User: The target is a bacterial Rrf2 family transcriptional regulator.

Target sequence: MKLSTKGRYAIRIMLCIGRFQNLGSVSKKKIAEQEGISTDYIEQIVTPLKNAGLVVSTRGLHGGFKLTNSASKISLYDILSAIEGDFNKVEVLAEGVSRADDGVMKDIWKGAFKELVDYFSGISLKNCIDNYEKLMSKEPIMFNI

Starting binder: MSAPESRRLAERQLRKMREGGADPEIVDALQSRLDEAGDNLSRIIEVSYEIFKVVFDDLNRRR

Modelled complex:
Amino acid sequence: MKLSTKGRYAIRIMLCIGRFQNLGSVSKKKIAEQEGISTDYIEQIVTPLKNAGLVVSTRGLHGGFKLTNSASKISLYDILSAIEGDFNKVEVLAEGVSRADDGVMKDIWKGAFKELVDYFSGISLKNCIDNYEKLMSKEPIMFNI
Amino acid sequence: MSAPESRRLAERQLRKMREGGADPEIVDALQSRLDEAGDNLSRIIEVSYEIFKVVFDDLNRRR
């Protein structure tokens, strides 16, 4: 499914950059090797991440990507909102929705959305990196599913 | 956040989706995946992301 794939790869790409950037900028080739996806698809995902200020890039033969901030200051919500777009629009629409026959159901959906935003805002990229490295020391299955 | 906490949140969201009139087949599929996840935190996070996308798409569709 289009939506779940895009968000999962955004998190995986950010994880890859965060895991390897201490060795220098992380190239598209390195990400492609680690995640098993094309460099063209990586560029499609990284472009909105750059536009959101989550990664910086360098040009040239030895160019690549680094996180703009510490992994502990980047939440899963920051990553997902960069990829999915329109989260601010949804929040505004939830406040301005018609009161006809959808009012009660719309309030339920607003509540669900708010709680999920809080949940993903509470998970940092560093938490994900630490969990990934812990699982790799046992079994490498967390983000391969 | 712990796996039990994440599970409770995901189950609450599935209940809200049912109350909000979500497609029962979608909710049932997500509930089955959540049940299958047990205490596996990474699996629970993935189900929670799928729930988030359904909620987000529904709210976006209603504008």

Expert: All structures and binding changes described here are computational predictions, unconfirmed by measurement.

User: What does the first trial, Tyr49→Leu in the binder's third helix, do?

Expert: Computed binding goes up sharply. Tyrosine touches the target's Gly7, Leu80 and Phe120 and hydrogen-bonds to Glu84. Leucine gives up that bond and Gly7, but reaches Arg8 and Ile11, while the binder's Phe52 gains the target's Tyr77 and Leu80. A smaller aliphatic side chain probably lets the helix settle better into this hydrophobic patch. This becomes the working design.

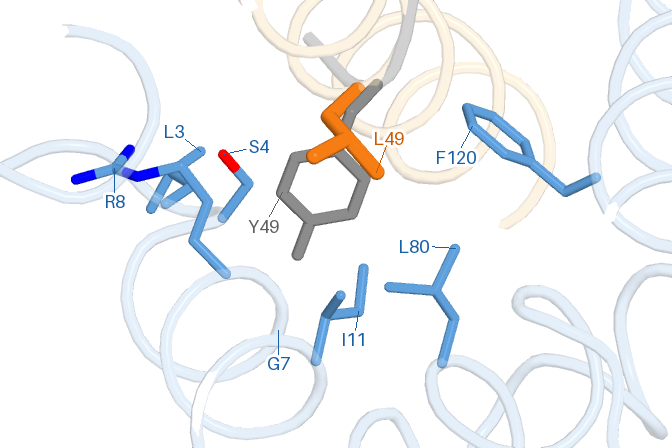
Tyr49→Leu near target Arg8, Ile11, Leu80 and Phe120, with the old side chain gray, the new one orange and target residues blue. Dashes in these pictures mark polar contacts in a single prediction; the description keeps to bonds found in a majority of the models.

User: What about Gly20→Pro with Leu49→Phe?

Expert: Computed binding goes down steeply, so neither is kept. Proline, in the first helix, touches the target's Met105, Ile108 and Trp109 but loses glycine's backbone hydrogen bond to Trp109. Phenylalanine trades the target's Ile11 and Phe120 for Leu3 and Gly7. Either helix strain from proline or a poorly fitting ring could be responsible.

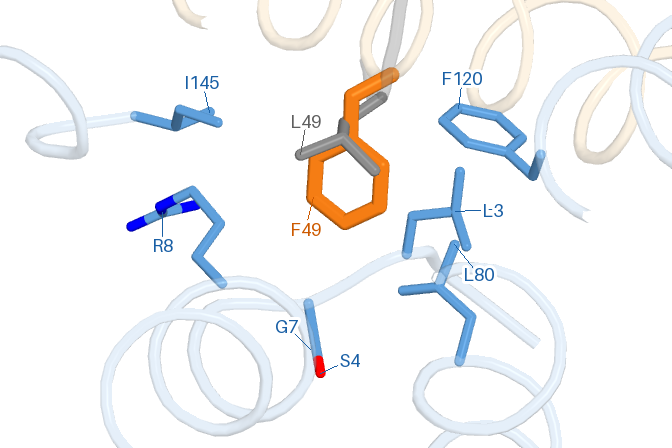
Leu49→Phe beside target Leu3, Gly7, Arg8, Leu80 and Phe120.

User: And Val55→Ile, in the third helix?

Expert: Computed binding goes down, and valine stays. Both side chains meet the target's Trp109, Ala112 and Phe113, but isoleucine loses Leu116 despite being larger. The site seems too snug for an extra carbon.

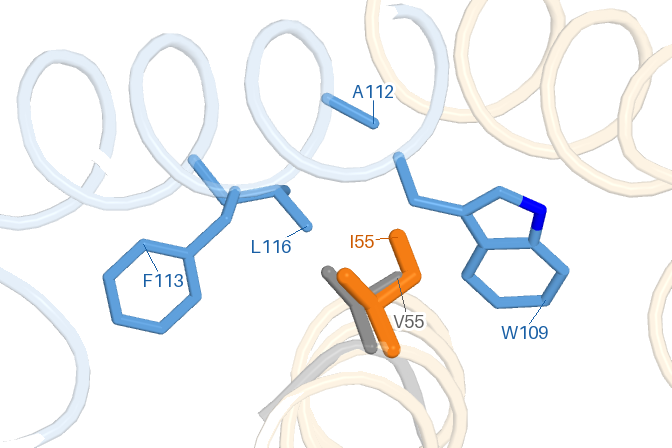
Val55→Ile among target Trp109, Ala112, Phe113 and Leu116.

User: How do Phe52→Leu and Leu59→Gly fare together?

Expert: Computed binding goes down a long way, and the binder can no longer be placed reliably. In the working design, which stands, Phe52 fills a pocket of target Tyr77, Leu80, Phe87, Phe113, Leu116, Val117 and Phe120, while Leu59 covers Val90, Trp109, Lys110 and Phe113. Shrinking both probably removes much of the third helix's hydrophobic grip.

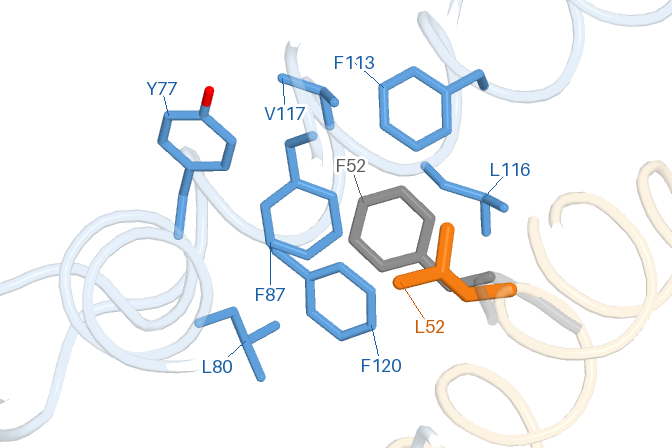
Phe52→Leu with target Tyr77, Leu80, Phe87, Phe113 and Phe120.

User: What happens with Ala22→Leu and Glu50→Asp?

Expert: There is a large drop in computed binding, and the pair is discarded. Loop residue 22 touches the target's Trp109 either way, but the binder's nearby Gly20 loses its hydrogen bond to that tryptophan. In the third helix, aspartate keeps the salt bridge to target Arg8, touches Lys2 and swaps a hydrogen bond to Ser4 for one to the Leu3 backbone. Leucine may crowd the loop, though neither substitution is isolated.

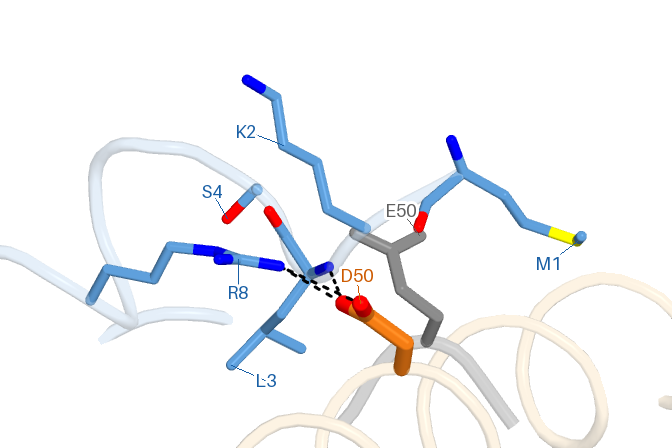
Glu50→Asp near target Lys2, Leu3, Ser4 and Arg8.

User: Suppose the substitutions are Leu9→Met and Leu59→Tyr.

Expert: Computed binding goes down markedly, so both leucines remain. Methionine, in the first helix, keeps the target's Tyr119 and adds Glu115. Tyrosine keeps Val90 and Trp109 but exchanges Lys110 and Phe113 for Ala94, and the binder's Phe52 loses target Tyr77 and Val117. The bulky ring may shift the third helix, although methionine could contribute too.

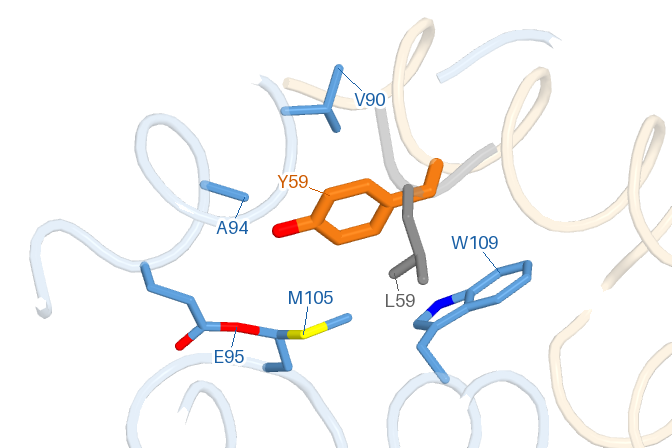
Leu59→Tyr near target Val90, Ala94 and Trp109, with the old binder laid onto the new pose.

User: What if Glu50→Asp is paired with Glu46→Val?

Expert: Computed binding goes up, and both enter the working design. Valine, also in the third helix, touches the target's Met142 where glutamate touched Arg8. Aspartate again meets Lys2 and hydrogen-bonds to the Leu3 backbone, this time without the Arg8 salt bridge. The short acid may suit the target's N-terminal loop, but the credit cannot be divided. The result does cast suspicion on Ala22→Leu in the earlier pairing.

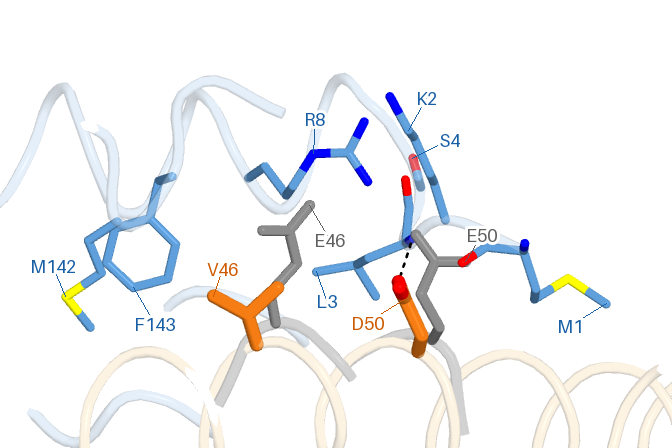
Glu46→Val and Glu50→Asp with target Lys2, Leu3, Ser4, Arg8 and Met142.

User: How about Asn40→Leu with Phe52→Leu?

Expert: Computed binding goes down heavily, again with no dependable placement of the binder, and neither is adopted. Asn40 lies in a loop and only grazes the target's Lys138, whereas Phe52 is deeply buried. Losing the ring is the likelier cause, though an effect on the loop is possible.

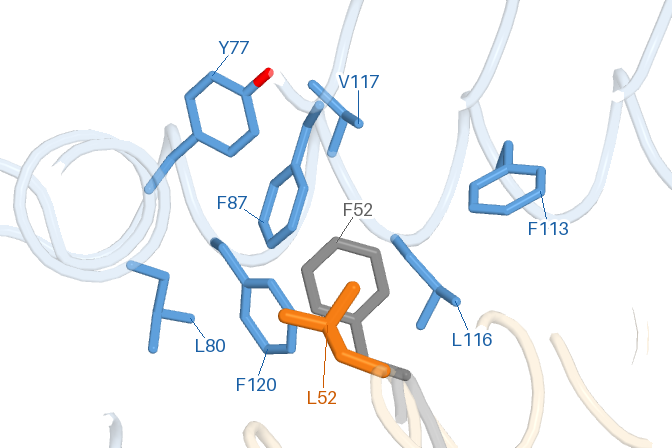
Phe52→Leu shown with target Tyr77, Phe87, Phe113, Val117 and Phe120.

User: What comes of Leu9→Lys and Arg62→Gln?

Expert: A steep fall in computed binding leaves the working design unchanged. Lysine still touches the target's Tyr119. At the end of the third helix, glutamine rests against target Lys106, where arginine only brushed Lys106 and Trp109. The contacts do not explain the loss, though a charged residue may cover Tyr119 less well than leucine.

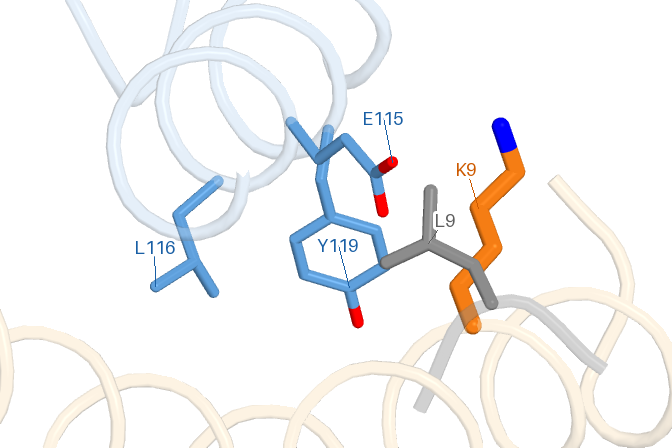
Leu9→Lys near target Glu115, Leu116 and Tyr119.

User: And Leu9→Glu together with Gln13→Phe?

Expert: Computed binding goes down substantially, and both are dropped. Glutamate still meets the target's Tyr119 but brings negative charge toward Glu115. Glutamine hydrogen-bonds to Glu115 and touches Ala112 and Leu116; phenylalanine adds Tyr119 but loses Ala112 and cannot make that bond. Both changes plausibly make the first helix a poorer partner for this acidic spot.

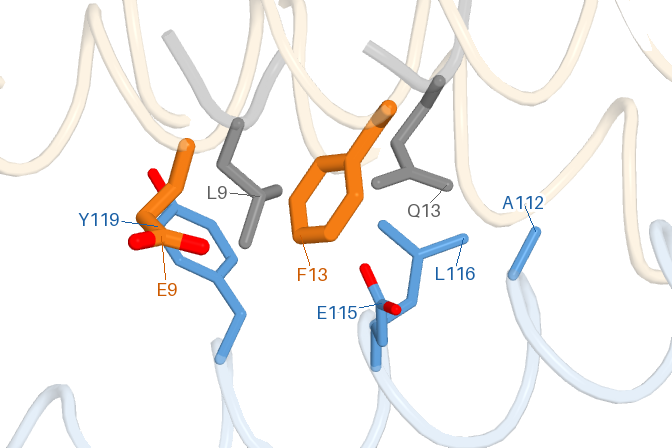
Leu9→Glu and Gln13→Phe facing target Ala112, Glu115, Leu116 and Tyr119.

User: What does Phe52→Ala do alone?

Expert: Computed binding goes down sharply, so phenylalanine stays. Alanine only skims the target's Leu116 and Phe120, leaving the rest of the pocket unfilled. This isolates position 52 and, in line with both leucine trials, suggests that it needs a large hydrophobic side chain.

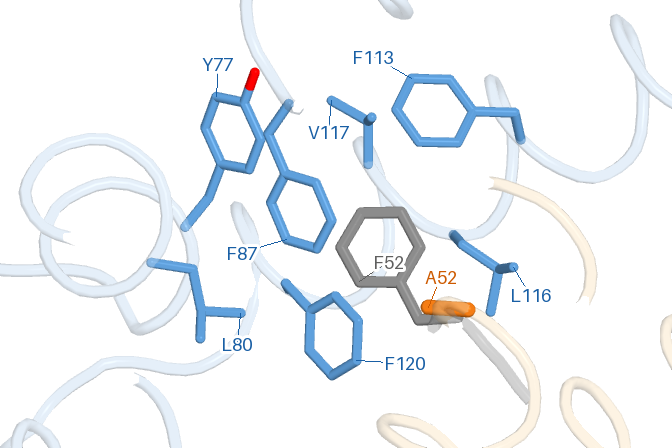
Phe52→Ala in the pocket including target Tyr77, Phe87, Phe113, Leu116 and Phe120.

User: And Leu49→Phe by itself?

Expert: It sends computed binding far down, and leucine is retained. The ring keeps the target's Ile11, Leu80 and Phe120 and adds Leu3 and Leu76, so lost contacts are not the explanation. Since tyrosine also does worse than leucine, the site probably accommodates an aromatic ring poorly.

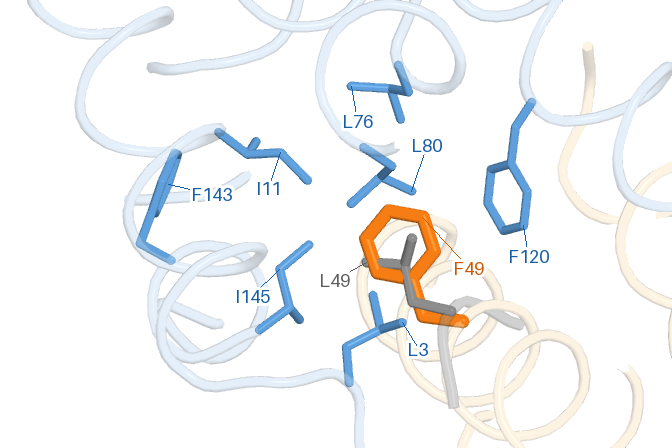
Leu49→Phe among target Leu3, Ile11, Leu76, Leu80 and Phe120.

User: What follows from Lys16→Ala and Ala22→Val?

Expert: Computed binding goes down a great deal, and neither is carried forward. From the first helix, lysine lies along the target's Ile108 and Ala112 and forms a salt bridge with Glu115; alanine loses the bridge and hardly reaches the surface. Valine makes no stable target contact, and the binder's Gly20 and Val54 both lose target Trp109. The missing charge and a disturbed loop may each matter.

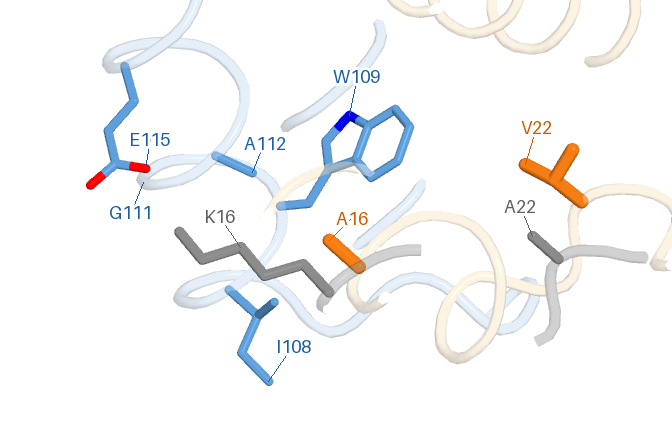
Lys16→Ala and Ala22→Val near target Ile108, Trp109, Ala112 and Glu115.

User: What about Arg63→Gln, at the binder's C-terminus?

Expert: Computed binding stays about level, and the working design keeps arginine. Glutamine removes a positive charge from beside the target's Lys89 and touches Leu93 instead. Relieving that repulsion seems to count for little, perhaps because the chain end is exposed and mobile.

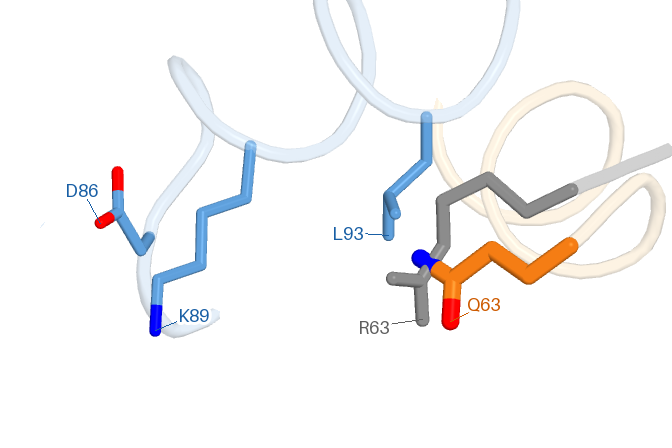
Arg63→Gln with target Asp86, Lys89 and Leu93.

User: How does Lys16→Tyr with Gly20→Arg turn out?

Expert: Computed binding goes down by a wide margin, so the pair is set aside. Tyrosine keeps the target's Ala112 but loses Ile108 and the Glu115 salt bridge. Arginine touches Trp109 without glycine's backbone hydrogen bond, and the binder's Phe52 loses target Tyr77 and Val117. The added bulk may prevent a close approach, with either substitution potentially responsible.

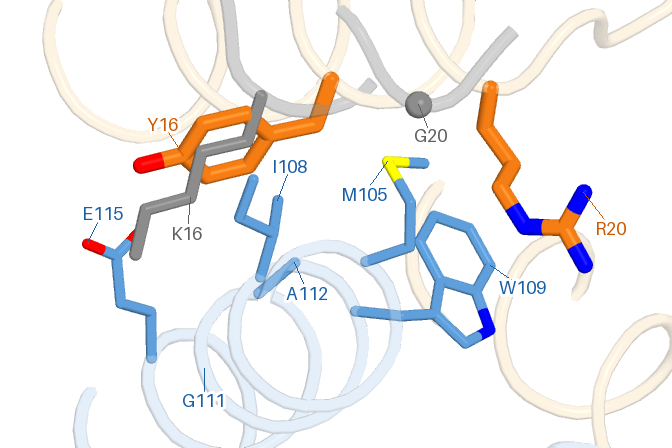
Lys16→Tyr and Gly20→Arg beside target Ile108, Trp109, Ala112 and Glu115.

User: And Arg33→Glu with Leu59→Ala?

Expert: The drop in computed binding is large, and the working design stands. Arginine, in the second helix, hydrogen-bonds to the backbone of the target's Met1, a residue glutamate only grazes. Alanine keeps target Val90 but loses Trp109, Lys110 and Phe113. A hydrophobic gap is a plausible cause, alongside the lost bond.

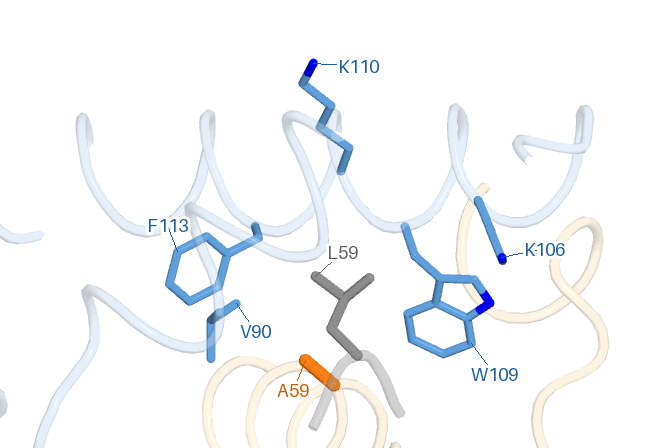
Leu59→Ala near target Val90, Trp109, Lys110 and Phe113.

User: What happens with Val46→Glu and Ser48→Ile?

Expert: Computed binding goes up, and both join the working design. The restored glutamate gives up the target's Met142 and only brushes Lys2 and Arg8. In the same helix, serine makes faint contact with target Leu116, Tyr119 and Phe120, whereas isoleucine sits against both aromatic rings. That added hydrophobic contact is the likelier source of the gain, though it is not isolated.

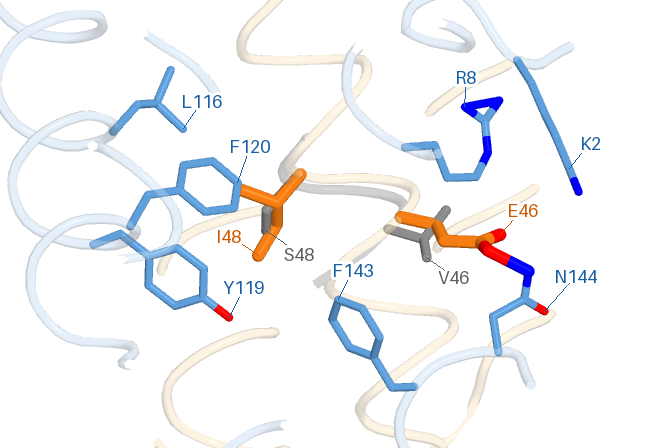
Val46→Glu and Ser48→Ile with target Lys2, Arg8, Tyr119 and Phe120.

User: Which design is best overall?

Expert: The one carrying Ser48→Ile, Tyr49→Leu and Glu50→Asp, with position 46 back at glutamate. Its computed binding is far above the starting binder's, and its interface is predicted with confidence.

Final binder: MSAPESRRLAERQLRKMREGGADPEIVDALQSRLDEAGDNLSRIIEVILDIFKVVFDDLNRRR

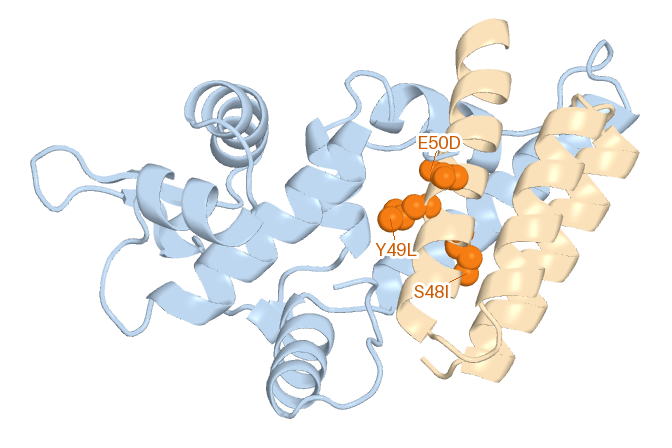
The whole final complex, with the target pale blue, the binder pale orange and side chains that differ from the start as orange spheres.

User: What does this target want from a binder?

Expert: The predictions favor a closely fitted hydrophobic face on the binder's third helix. Phe52 anchors it in the pocket around target Phe87, Phe113 and Phe120, with the binder's Phe56 alongside. Single substitutions favor leucine over an aromatic ring at 49 and valine over isoleucine at 55. Paired ones suggest isoleucine at 48 against target Tyr119 and Phe120, leucine at 59 against Val90 and Trp109, and aspartate at 50 bonding to the target's N-terminal backbone.

On the first helix, where the evidence also comes from pairs, the predictions favor Leu9 against target Tyr119, the polar Gln13 and positive Lys16 toward target Glu115, and the small Gly20 and neighboring loop residue Ala22 beside target Trp109. Binder position 63 tolerates glutamine. The changes to avoid, as modelled, are shrinking 52 or 59, enlarging 49, 55 or 59, crowding the turn at 20 and 22, and giving up the polar partners of the target's Glu115.